A binder for this site on shikimate kinase from Bacillales faces a mixed surface. Leucines, phenylalanines and prolines offer nonpolar patches to bury, but they lie among arginines and acidic side chains that are costly to strip of water. The problem is to cover the former while satisfying the latter, across both helices and loops.

Target sequence: MKLHIILIGFMGTGKTTVGTIIAETLSRQMVDTDQYLEEKRGKTIPDIFRDEGEARFRDCEHNVLKELIQSPKPLVITTGGGIVLRKDNVKLMQNSGFVVALTASRNALIERLQHDASRPLLQGDLAQRIDRLLTERRNAYDFAHFKVDTTDKTPDEVAQIIVAQCQQHSGVFKDIFRRQ

Starting design, a 67-residue minibinder: MSEKVMKGLVELFKANEKNRPKNLKEEIKQGMTQEEADQLKQYGKEHLSEEDAKELSAYVDAFHYMQ

This is the structural model for those sequences.
Amino acid sequence: MKLHIILIGFMGTGKTTVGTIIAETLSRQMVDTDQYLEEKRGKTIPDIFRDEGEARFRDCEHNVLKELIQSPKPLVITTGGGIVLRKDNVKLMQNSGFVVALTASRNALIERLQHDASRPLLQGDLAQRIDRLLTERRNAYDFAHFKVDTTDKTPDEVAQIIVAQCQQHSGVFKDIFRRQ
Amino acid sequence: MSEKVMKGLVELFKANEKNRPKNLKEEIKQGMTQEEADQLKQYGKEHLSEEDAKELSAYVDAFHYMQ
């Protein structure tokens, strides 16, 4: 029985905004794994990397995920980009919730990441950088139960597609839509 | 990543001790490839104190991981 809705995806795909809308639509709590981890630790993720190292952070990230999926209440969980890199995390997500990957076209990602980026030192070659990042991550989200292409869709439209998709799998995901 | 860009990022890091992770995040918000991350970390090791290079490397690793 899969209780939670779990959003994964690359930067610029709108996970937090879409997750907020889904949570409001379903009258459920939304929790972001990075934000929850920082609140629990009382320090930022960059400072955890600095003070304790990446390996310790990855263990903390795994433990946060375990805690969240054990919630008896259905959650909408949004995730940090690296959480999918650990096989144990992938198994936990697949077994505890409906995993949805948000994707976007190359051109949509370029346009979205250019916003407020007119001055960054890395602004040059953005198109080439996006191509290389998409190649580096091309298989990272393939384990998802469902992918939603966010190109040319509003966050509201994306959220309604996800809710409808969860209803379509009602035999597996009925409890996701029950009111608490 | 060019040496000019790496020098600029390191100078930004040095100039804003109080806001180091925030300032780097704003410059890297368009993403950073693994190769770019490795180059910037190595440049930091060559041009910063040991303590500052370690801090820069940790922030670069965190932002690359989180994207």

All structures and binding outcomes here are computed, and none has been tested by experiment. Each round edits the binder and compares the variant with the incumbent, the best design so far.

## Round 1: Asp61 and Gln67

The edits are Asp61 to Phe and Gln67 to Arg. According to the prediction, this variant binds far worse than the incumbent. Asp61, in the binder's fourth helix, lies against target Phe49 and near the like-charged Glu54, while the binder's terminal Gln67 makes a backbone hydrogen bond with target Met11. The variant has no reliable modelled placement, so neither new side chain can be assessed separately.

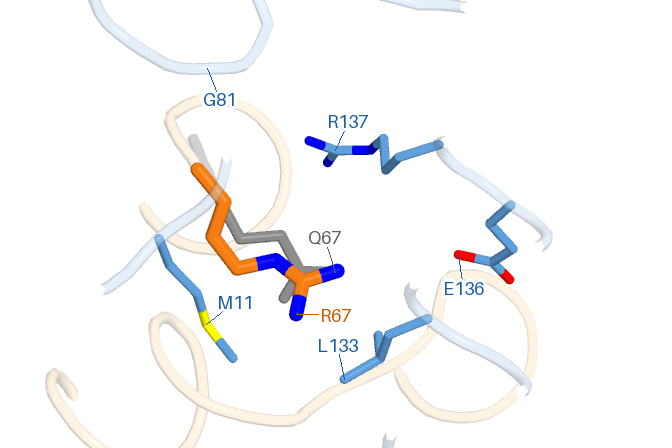
Gln67 to Arg near target Met11, Gly81, Leu133, Glu136 and Arg137, with the old side chain gray, the new one orange and target residues blue. These views use one predicted model apiece and draw its polar contacts as dashes; the text goes by what most predictions agree on, which may be fewer bonds.

## Round 2: Glu36

Introduce Glu36 to Phe and what you get is a steep decline in predicted binding. Glu36, in the binder's third helix, forms a salt bridge with target Arg129. The variant yields no trustworthy complex, but a phenyl ring cannot supply that negative charge, which suggests the pairing matters.

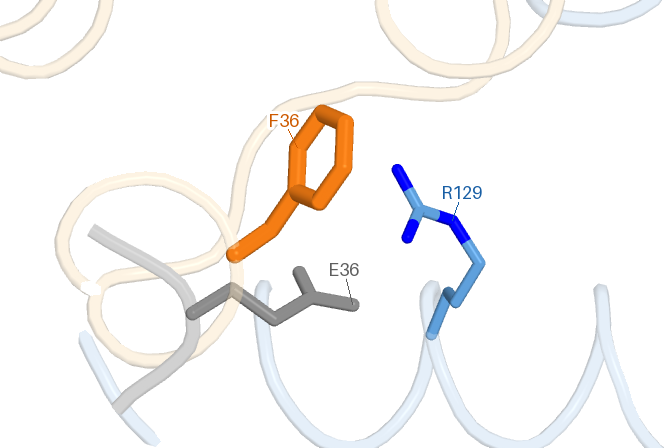
Glu36 to Phe beside target Arg129.

## Round 3: Tyr65

With Tyr65 to Met, the modelled grip on the target is looser than before. Tyr65, late in the fourth helix, nestles among target Phe49, Phe57, Arg58, Glu61, Gly82 and Leu85, hydrogen bonding to Glu61 and Gly82. Methionine keeps only the phenylalanine contacts and the backbone bond to Gly82. The binder also loses hydrogen bonds from Tyr59 to target Asp47 and from Met66 to target Gly81. A flexible chain without a hydroxyl apparently fills this pocket less well.

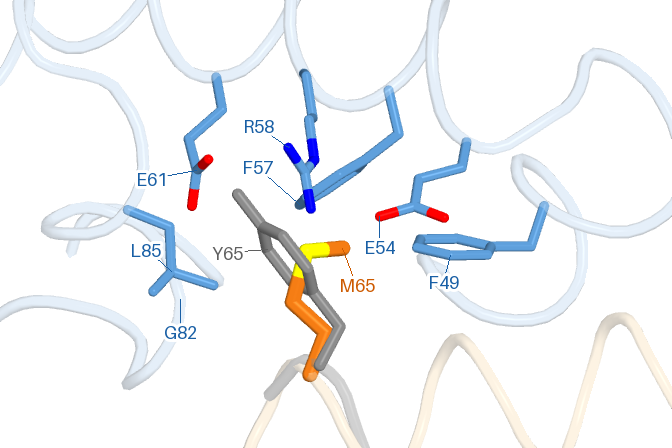
Tyr65 to Met among target Phe49, Phe57, Arg58, Glu61, Gly82 and Leu85.

## Round 4: Glu26

In the Glu26 to Lys variant, the binder's predicted hold is stronger. Glu26, in the second helix, has no lasting contact with the target, and lysine only grazes target Pro120. The contacts do not explain the gain, although reversing a charge could alter longer-range electrostatics or the binder's own helix. Lys26 is carried forward in the new incumbent.

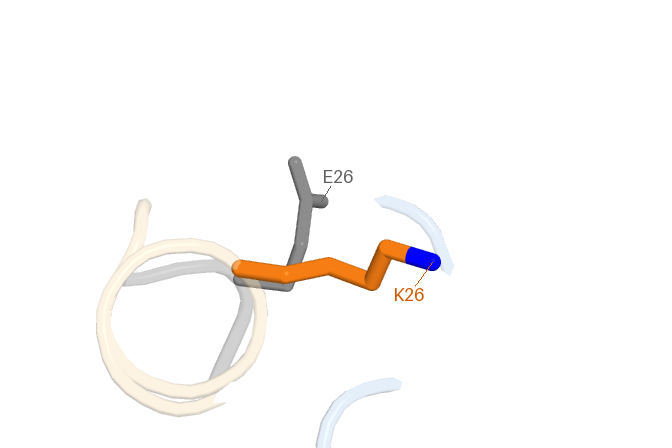
Glu26 to Lys, with no target residue close enough to be drawn.

## Round 5: Ala62

With Ala62 to Arg, the binder is expected to bind much less tightly. Ala62 presses its methyl group from the fourth helix against target Pro46 and Phe49. No dependable binding arrangement emerges for the variant. A long, charged side chain probably has too little room in this close, nonpolar contact.

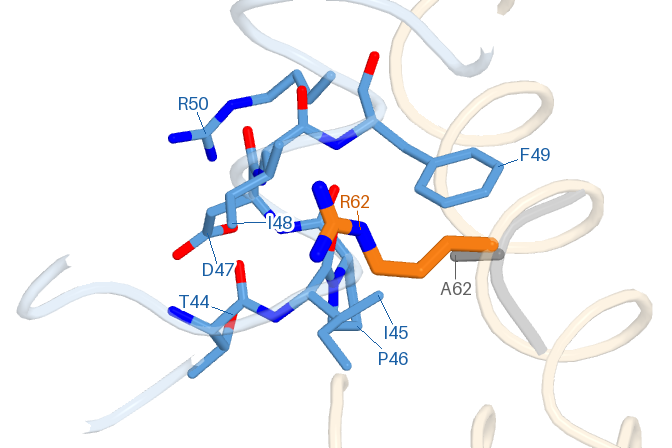
Ala62 to Arg, laid onto the earlier design's pose, near target Ile45, Pro46, Phe49 and Arg50.

## Round 6: Gly31 and Glu35

Gly31 to Met comes with Glu35 to Lys, and the prediction puts this variant far below the incumbent. Gly31, in the binder's loop before the third helix, only brushes the target, whereas methionine reaches target Phe10, Met11, Leu113 and Leu133. Meanwhile Lys35 gives up the glutamate's salt bridge to target Arg132 and merely skims target Glu136. The added packing comes with a lost charge pair and possibly a strained loop, and either could account for the decline.

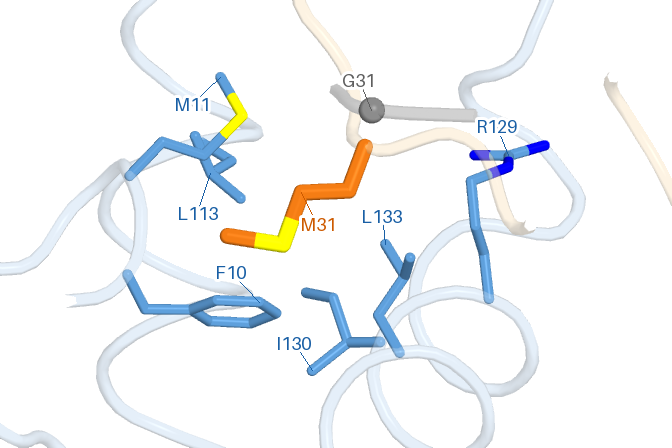
Gly31 to Met among target Phe10, Met11, Leu113, Arg129 and Leu133.

## Round 7: Phe63

Change Phe63 to Tyr and predicted binding falls sharply. Either ring rests on target Pro46 from the fourth helix. The losses appear elsewhere: binder Val5, Pro21 and Gln30 come away from target Leu122, Pro46 and Leu126, respectively. The local contact does not explain so large an effect, but the added hydroxyl may disturb how the binder's helices fit together.

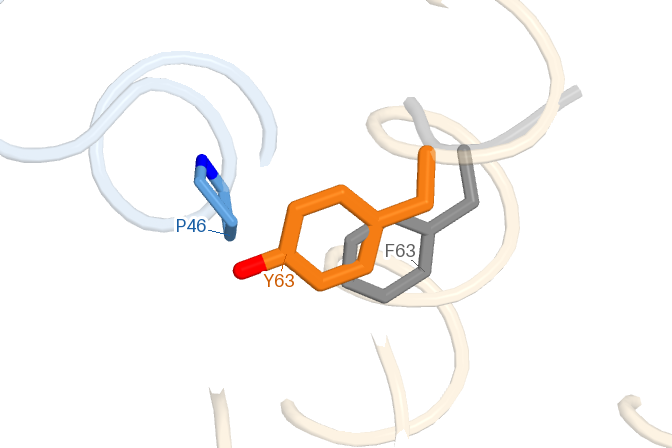
Phe63 to Tyr beside target Pro46.

## Round 8: Gln34 and Tyr65

For Gln34 to Glu together with Tyr65 to Phe, the computed grip is far looser than before. Gln34, in the third helix, hydrogen bonds through its backbone to target Glu136, so glutamate could bring like charges together. Phenylalanine lacks the hydroxyl that tyrosine can offer target Glu61. Both are plausible costs, but the model cannot place this variant convincingly, and their shares remain unknown.

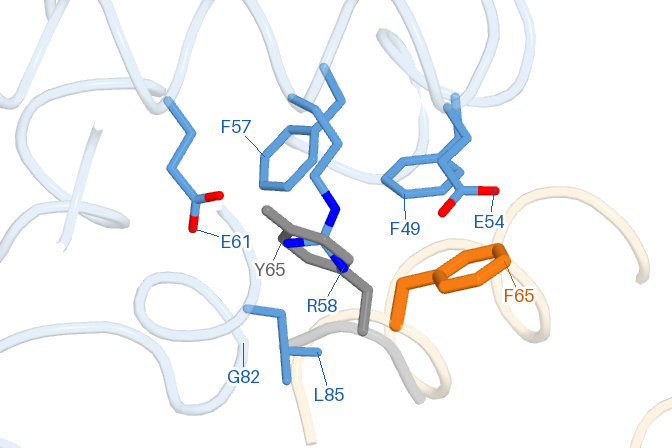
Tyr65 to Phe among target Phe49, Phe57, Arg58, Glu61, Gly82 and Leu85.

## Round 9: Met1 and Tyr59

In the variant carrying Met1 to Leu and Tyr59 to Glu, the predicted hold is much weaker. The binder's N-terminal Met1 touches target Leu122. Tyr59, in the fourth helix, covers target Pro46 and Arg50 and hydrogen bonds to Asp47 and Arg50. Glutamate would remove the ring and put a negative charge near Asp47. That looks the harsher edit, though it is not tested alone and the variant's position on the target is unresolved.

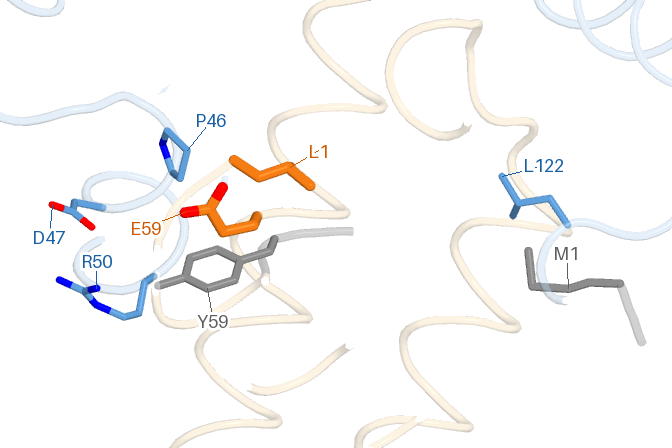
Tyr59 to Glu and Met1 to Leu, with target Pro46, Asp47, Arg50 and Leu122.

## Round 10: Glu27

With Glu27 to Gln, the binder is expected to bind about as tightly. From the second helix, both residues contact target Leu121 and hydrogen bond to its backbone. Glutamine loses packing on target Pro120 but adds a backbone bond to Leu122, while binder Lys29 gains a salt bridge to target Asp116. Hydrogen bonding seems to matter more here than charge. The incumbent keeps Glu27.

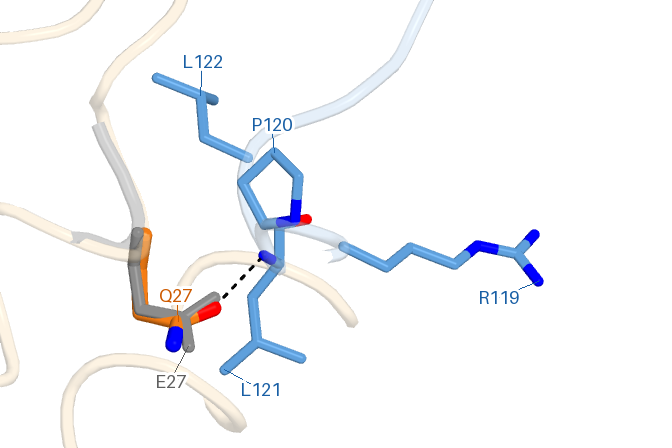
Glu27 to Gln beside target Arg119, Pro120, Leu121 and Leu122.

## Round 11: Gln34 and Met66

The edits are Gln34 to Arg and Met66 to Val, and binding is predicted to be far worse. In the incumbent, Gln34 bonds through its backbone to target Glu136, and Met66 lies on target Ile45 with a backbone bond to Gly81. Valine is shorter and less suited to a helix, while arginine adds positive charge near an arginine-rich target helix. With no credible complex to inspect, either explanation remains possible.

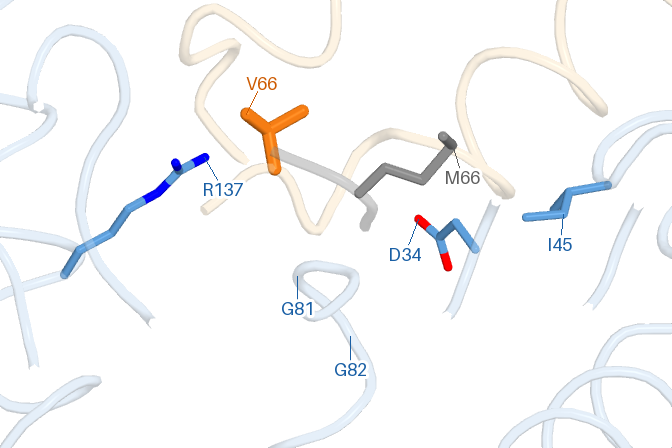
Met66 to Val near target Asp34, Ile45, Gly81, Gly82 and Arg137.

## Round 12: Leu9 and Glu55

Introduce Leu9 to Ala with Glu55 to Gly and the result is a decline in modelled binding. Leu9, in the first helix, reaches target Leu121, but alanine makes no steady contact. Glu55 lies along target Arg50 and forms a salt bridge with it, whereas glycine hardly meets it and may loosen the fourth helix. Each edit removes an interaction, so the cost cannot be assigned to one.

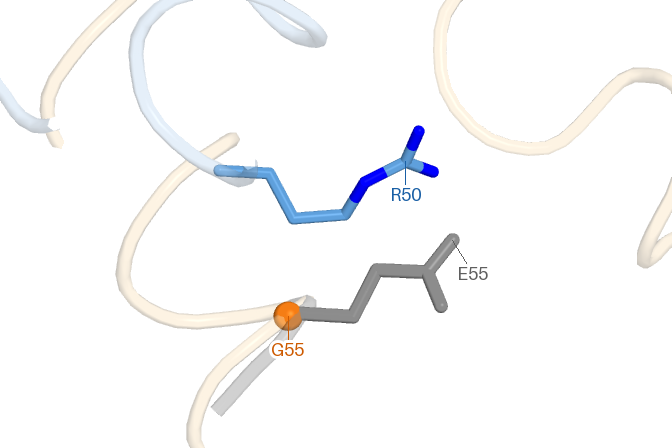
Glu55 to Gly beside target Arg50.

## Round 13: Gly31

After Gly31 to Asp, the predicted grip is much looser than before. Where glycine made only glancing contacts, aspartate forms salt bridges with target Arg119 and Arg129 and packs against Leu126. Binder Ala62 and Glu36 also gain packing, but binder Val5 and Gln30 lose target Leu122 and Leu126. New salt bridges do not guarantee a better interface. As with methionine earlier, a side chain here may force the loop out of a shape that glycine allows.

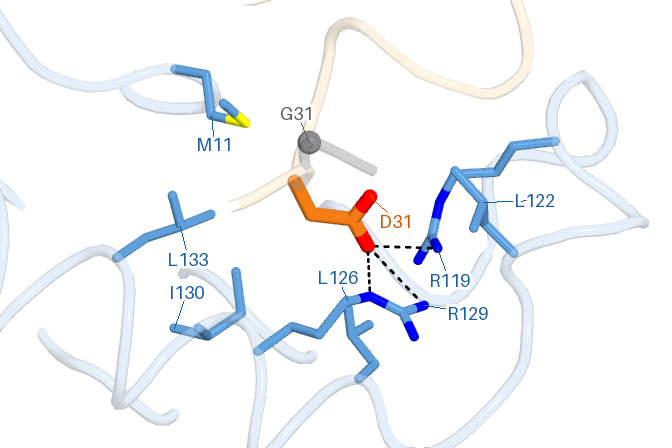
Gly31 to Asp near target Arg119, Leu122, Leu126 and Arg129.

## Round 14: Met32 and Thr33

With Met32 to Tyr and Thr33 to Tyr, the binder's computed hold is far weaker. Position 32 touches the target only lightly with either residue. At position 33, tyrosine keeps target Arg132 but trades Leu133 for Arg129. Binder Gln30 leaves target Leu126, and the distant Glu55 salt bridge to target Arg50 and Tyr59 hydrogen bond to target Asp47 disappear. Bulky rings in this loop may shift the whole binder.

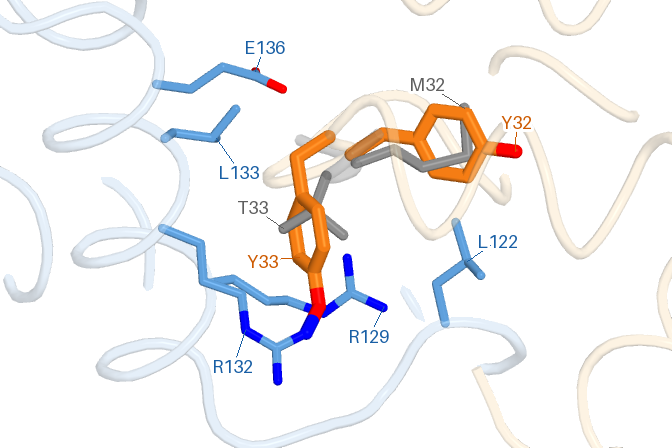
Thr33 to Tyr and Met32 to Tyr near target Leu122, Arg129, Arg132 and Leu133.

## Round 15: Gly31 and Ala62

With Gly31 to Tyr and Ala62 to Lys, the binder is expected to bind far less tightly. Glycine sits lightly against target Met11, Leu122, Arg129 and Leu133, and alanine fits against target Pro46 and Phe49. The variant finds no well-defined pose. The outcome agrees with earlier enlargements at these positions, though it cannot separate the edits.

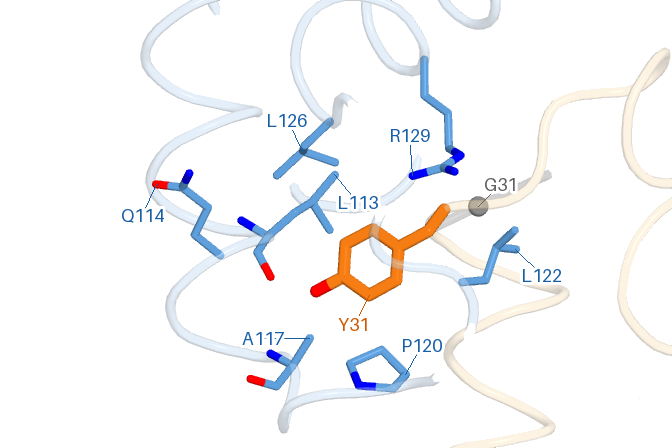
Gly31 to Tyr, laid onto the earlier design's pose, near target Leu113, Pro120, Leu122, Leu126 and Arg129.

## Round 16: Pro21 and Asp61

Pro21 to Val comes with Asp61 to Thr, and according to the prediction the variant binds better than the incumbent. Valine keeps proline's contact with target Pro46 and may regularize the second helix. Threonine keeps the contact with target Phe49 while removing a negative charge near target Glu54. Binder Met32 also settles onto target Leu122.

Relieved repulsion is a reasonable inference, but neither edit is isolated. Phenylalanine also removed that charge in round 1, where its bulk or its partner edit may have outweighed any benefit. Val21 and Thr61 join Lys26 in the new incumbent.

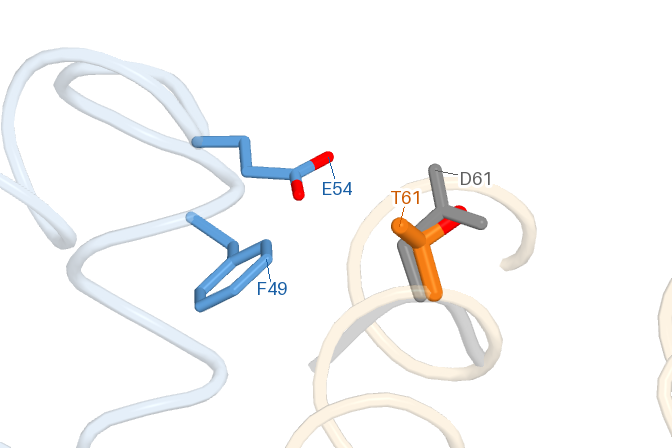
Asp61 to Thr beside target Phe49 and Glu54.

## Round 17: Lys29 and Tyr65

Introduce Lys29 to Gly with Tyr65 to Phe and predicted binding drops steeply. Glycine gives up the loop lysine's packing on target Asp116 and hydrogen bond to Ser118. Phenylalanine retains tyrosine's packing and the bond between backbones at target Gly82, but loses the other hydrogen bonds to target Glu61, Gly82 and Arg137. Binder Gln30, Met32 and Glu55 lose interactions too, while Val5 gains target Leu121. The hydroxyl probably matters, although the loop edit may contribute as much.

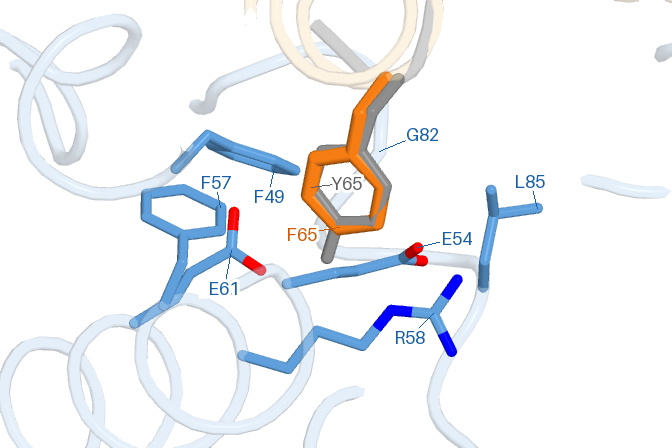
Tyr65 to Phe among target Phe49, Phe57, Arg58, Glu61, Gly82 and Leu85.

## Round 18: Gln30

The Gln30 to Met variant's modelled grip is looser than before. Gln30, in the binder's loop, lies against target Pro120 and Leu126 and hydrogen bonds to the backbone of Leu113. Methionine keeps the packing and adds target Gln123, but loses the hydrogen bond. The polar amide appears to be worth more than the extra contact.

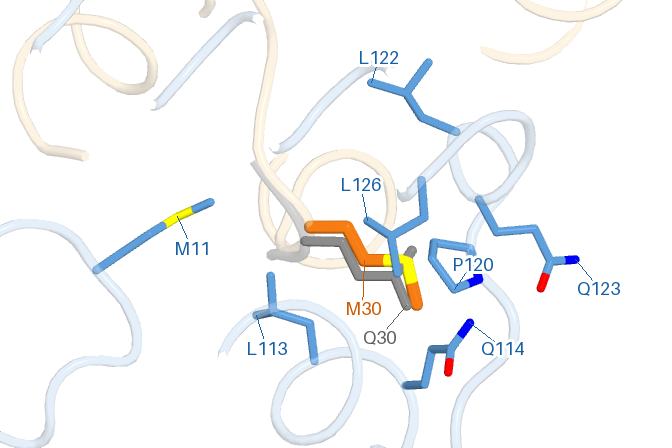
Gln30 to Met near target Leu113, Pro120, Gln123 and Leu126.

## What the target wants

The best design overall is the incumbent from round 16, carrying Pro21 to Val, Glu26 to Lys and Asp61 to Thr. It is predicted to bind far better than the starting design, with a confidently modelled interface.

Final sequence: MSEKVMKGLVELFKANEKNRVKNLKKEIKQGMTQEEADQLKQYGKEHLSEEDAKELSAYVTAFHYMQ

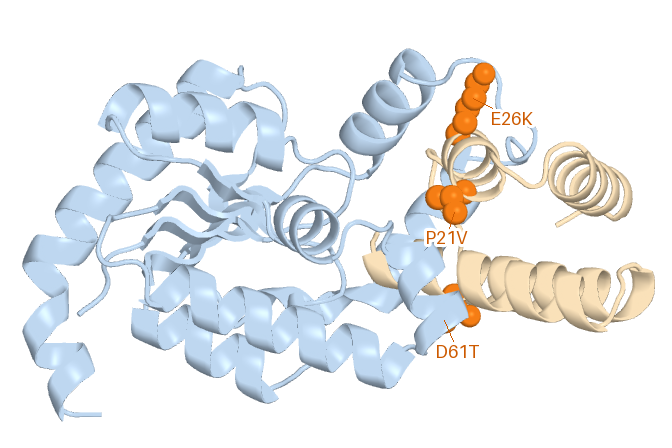
The whole final complex, with the target pale blue, the binder pale orange and the side chains that differ from the start as orange spheres.

The predictions favor a fourth helix fitted closely around target Pro46 and Phe49, with a small Ala62, a plain phenyl ring at Phe63, and Tyr65 supplying both packing and hydrogen bonds near target Glu61 and Gly82. Binder Tyr59, Met66 and the small, neutral Thr61 complete this face, though their evidence comes from paired edits.

They also favor acidic side chains opposite the target's arginines: binder Glu36 against Arg129 and, less directly tested, Glu35 against Arg132 and Glu55 against Arg50. Binder Met1, Val5, Leu9, Ile28 and Met32 provide nonpolar cover for target Leu121 and Leu122. Nearby, binder position 27 accepts glutamate or glutamine, Gln30 suits the target's exposed backbone, and lysine is preferred to glutamate at position 26.

The changes to avoid, on these predictions, are adding a side chain at binder Gly31, crowding the loop after it, placing a long charged residue at position 62, and trading established hydrogen bonds or salt bridges for nonpolar bulk.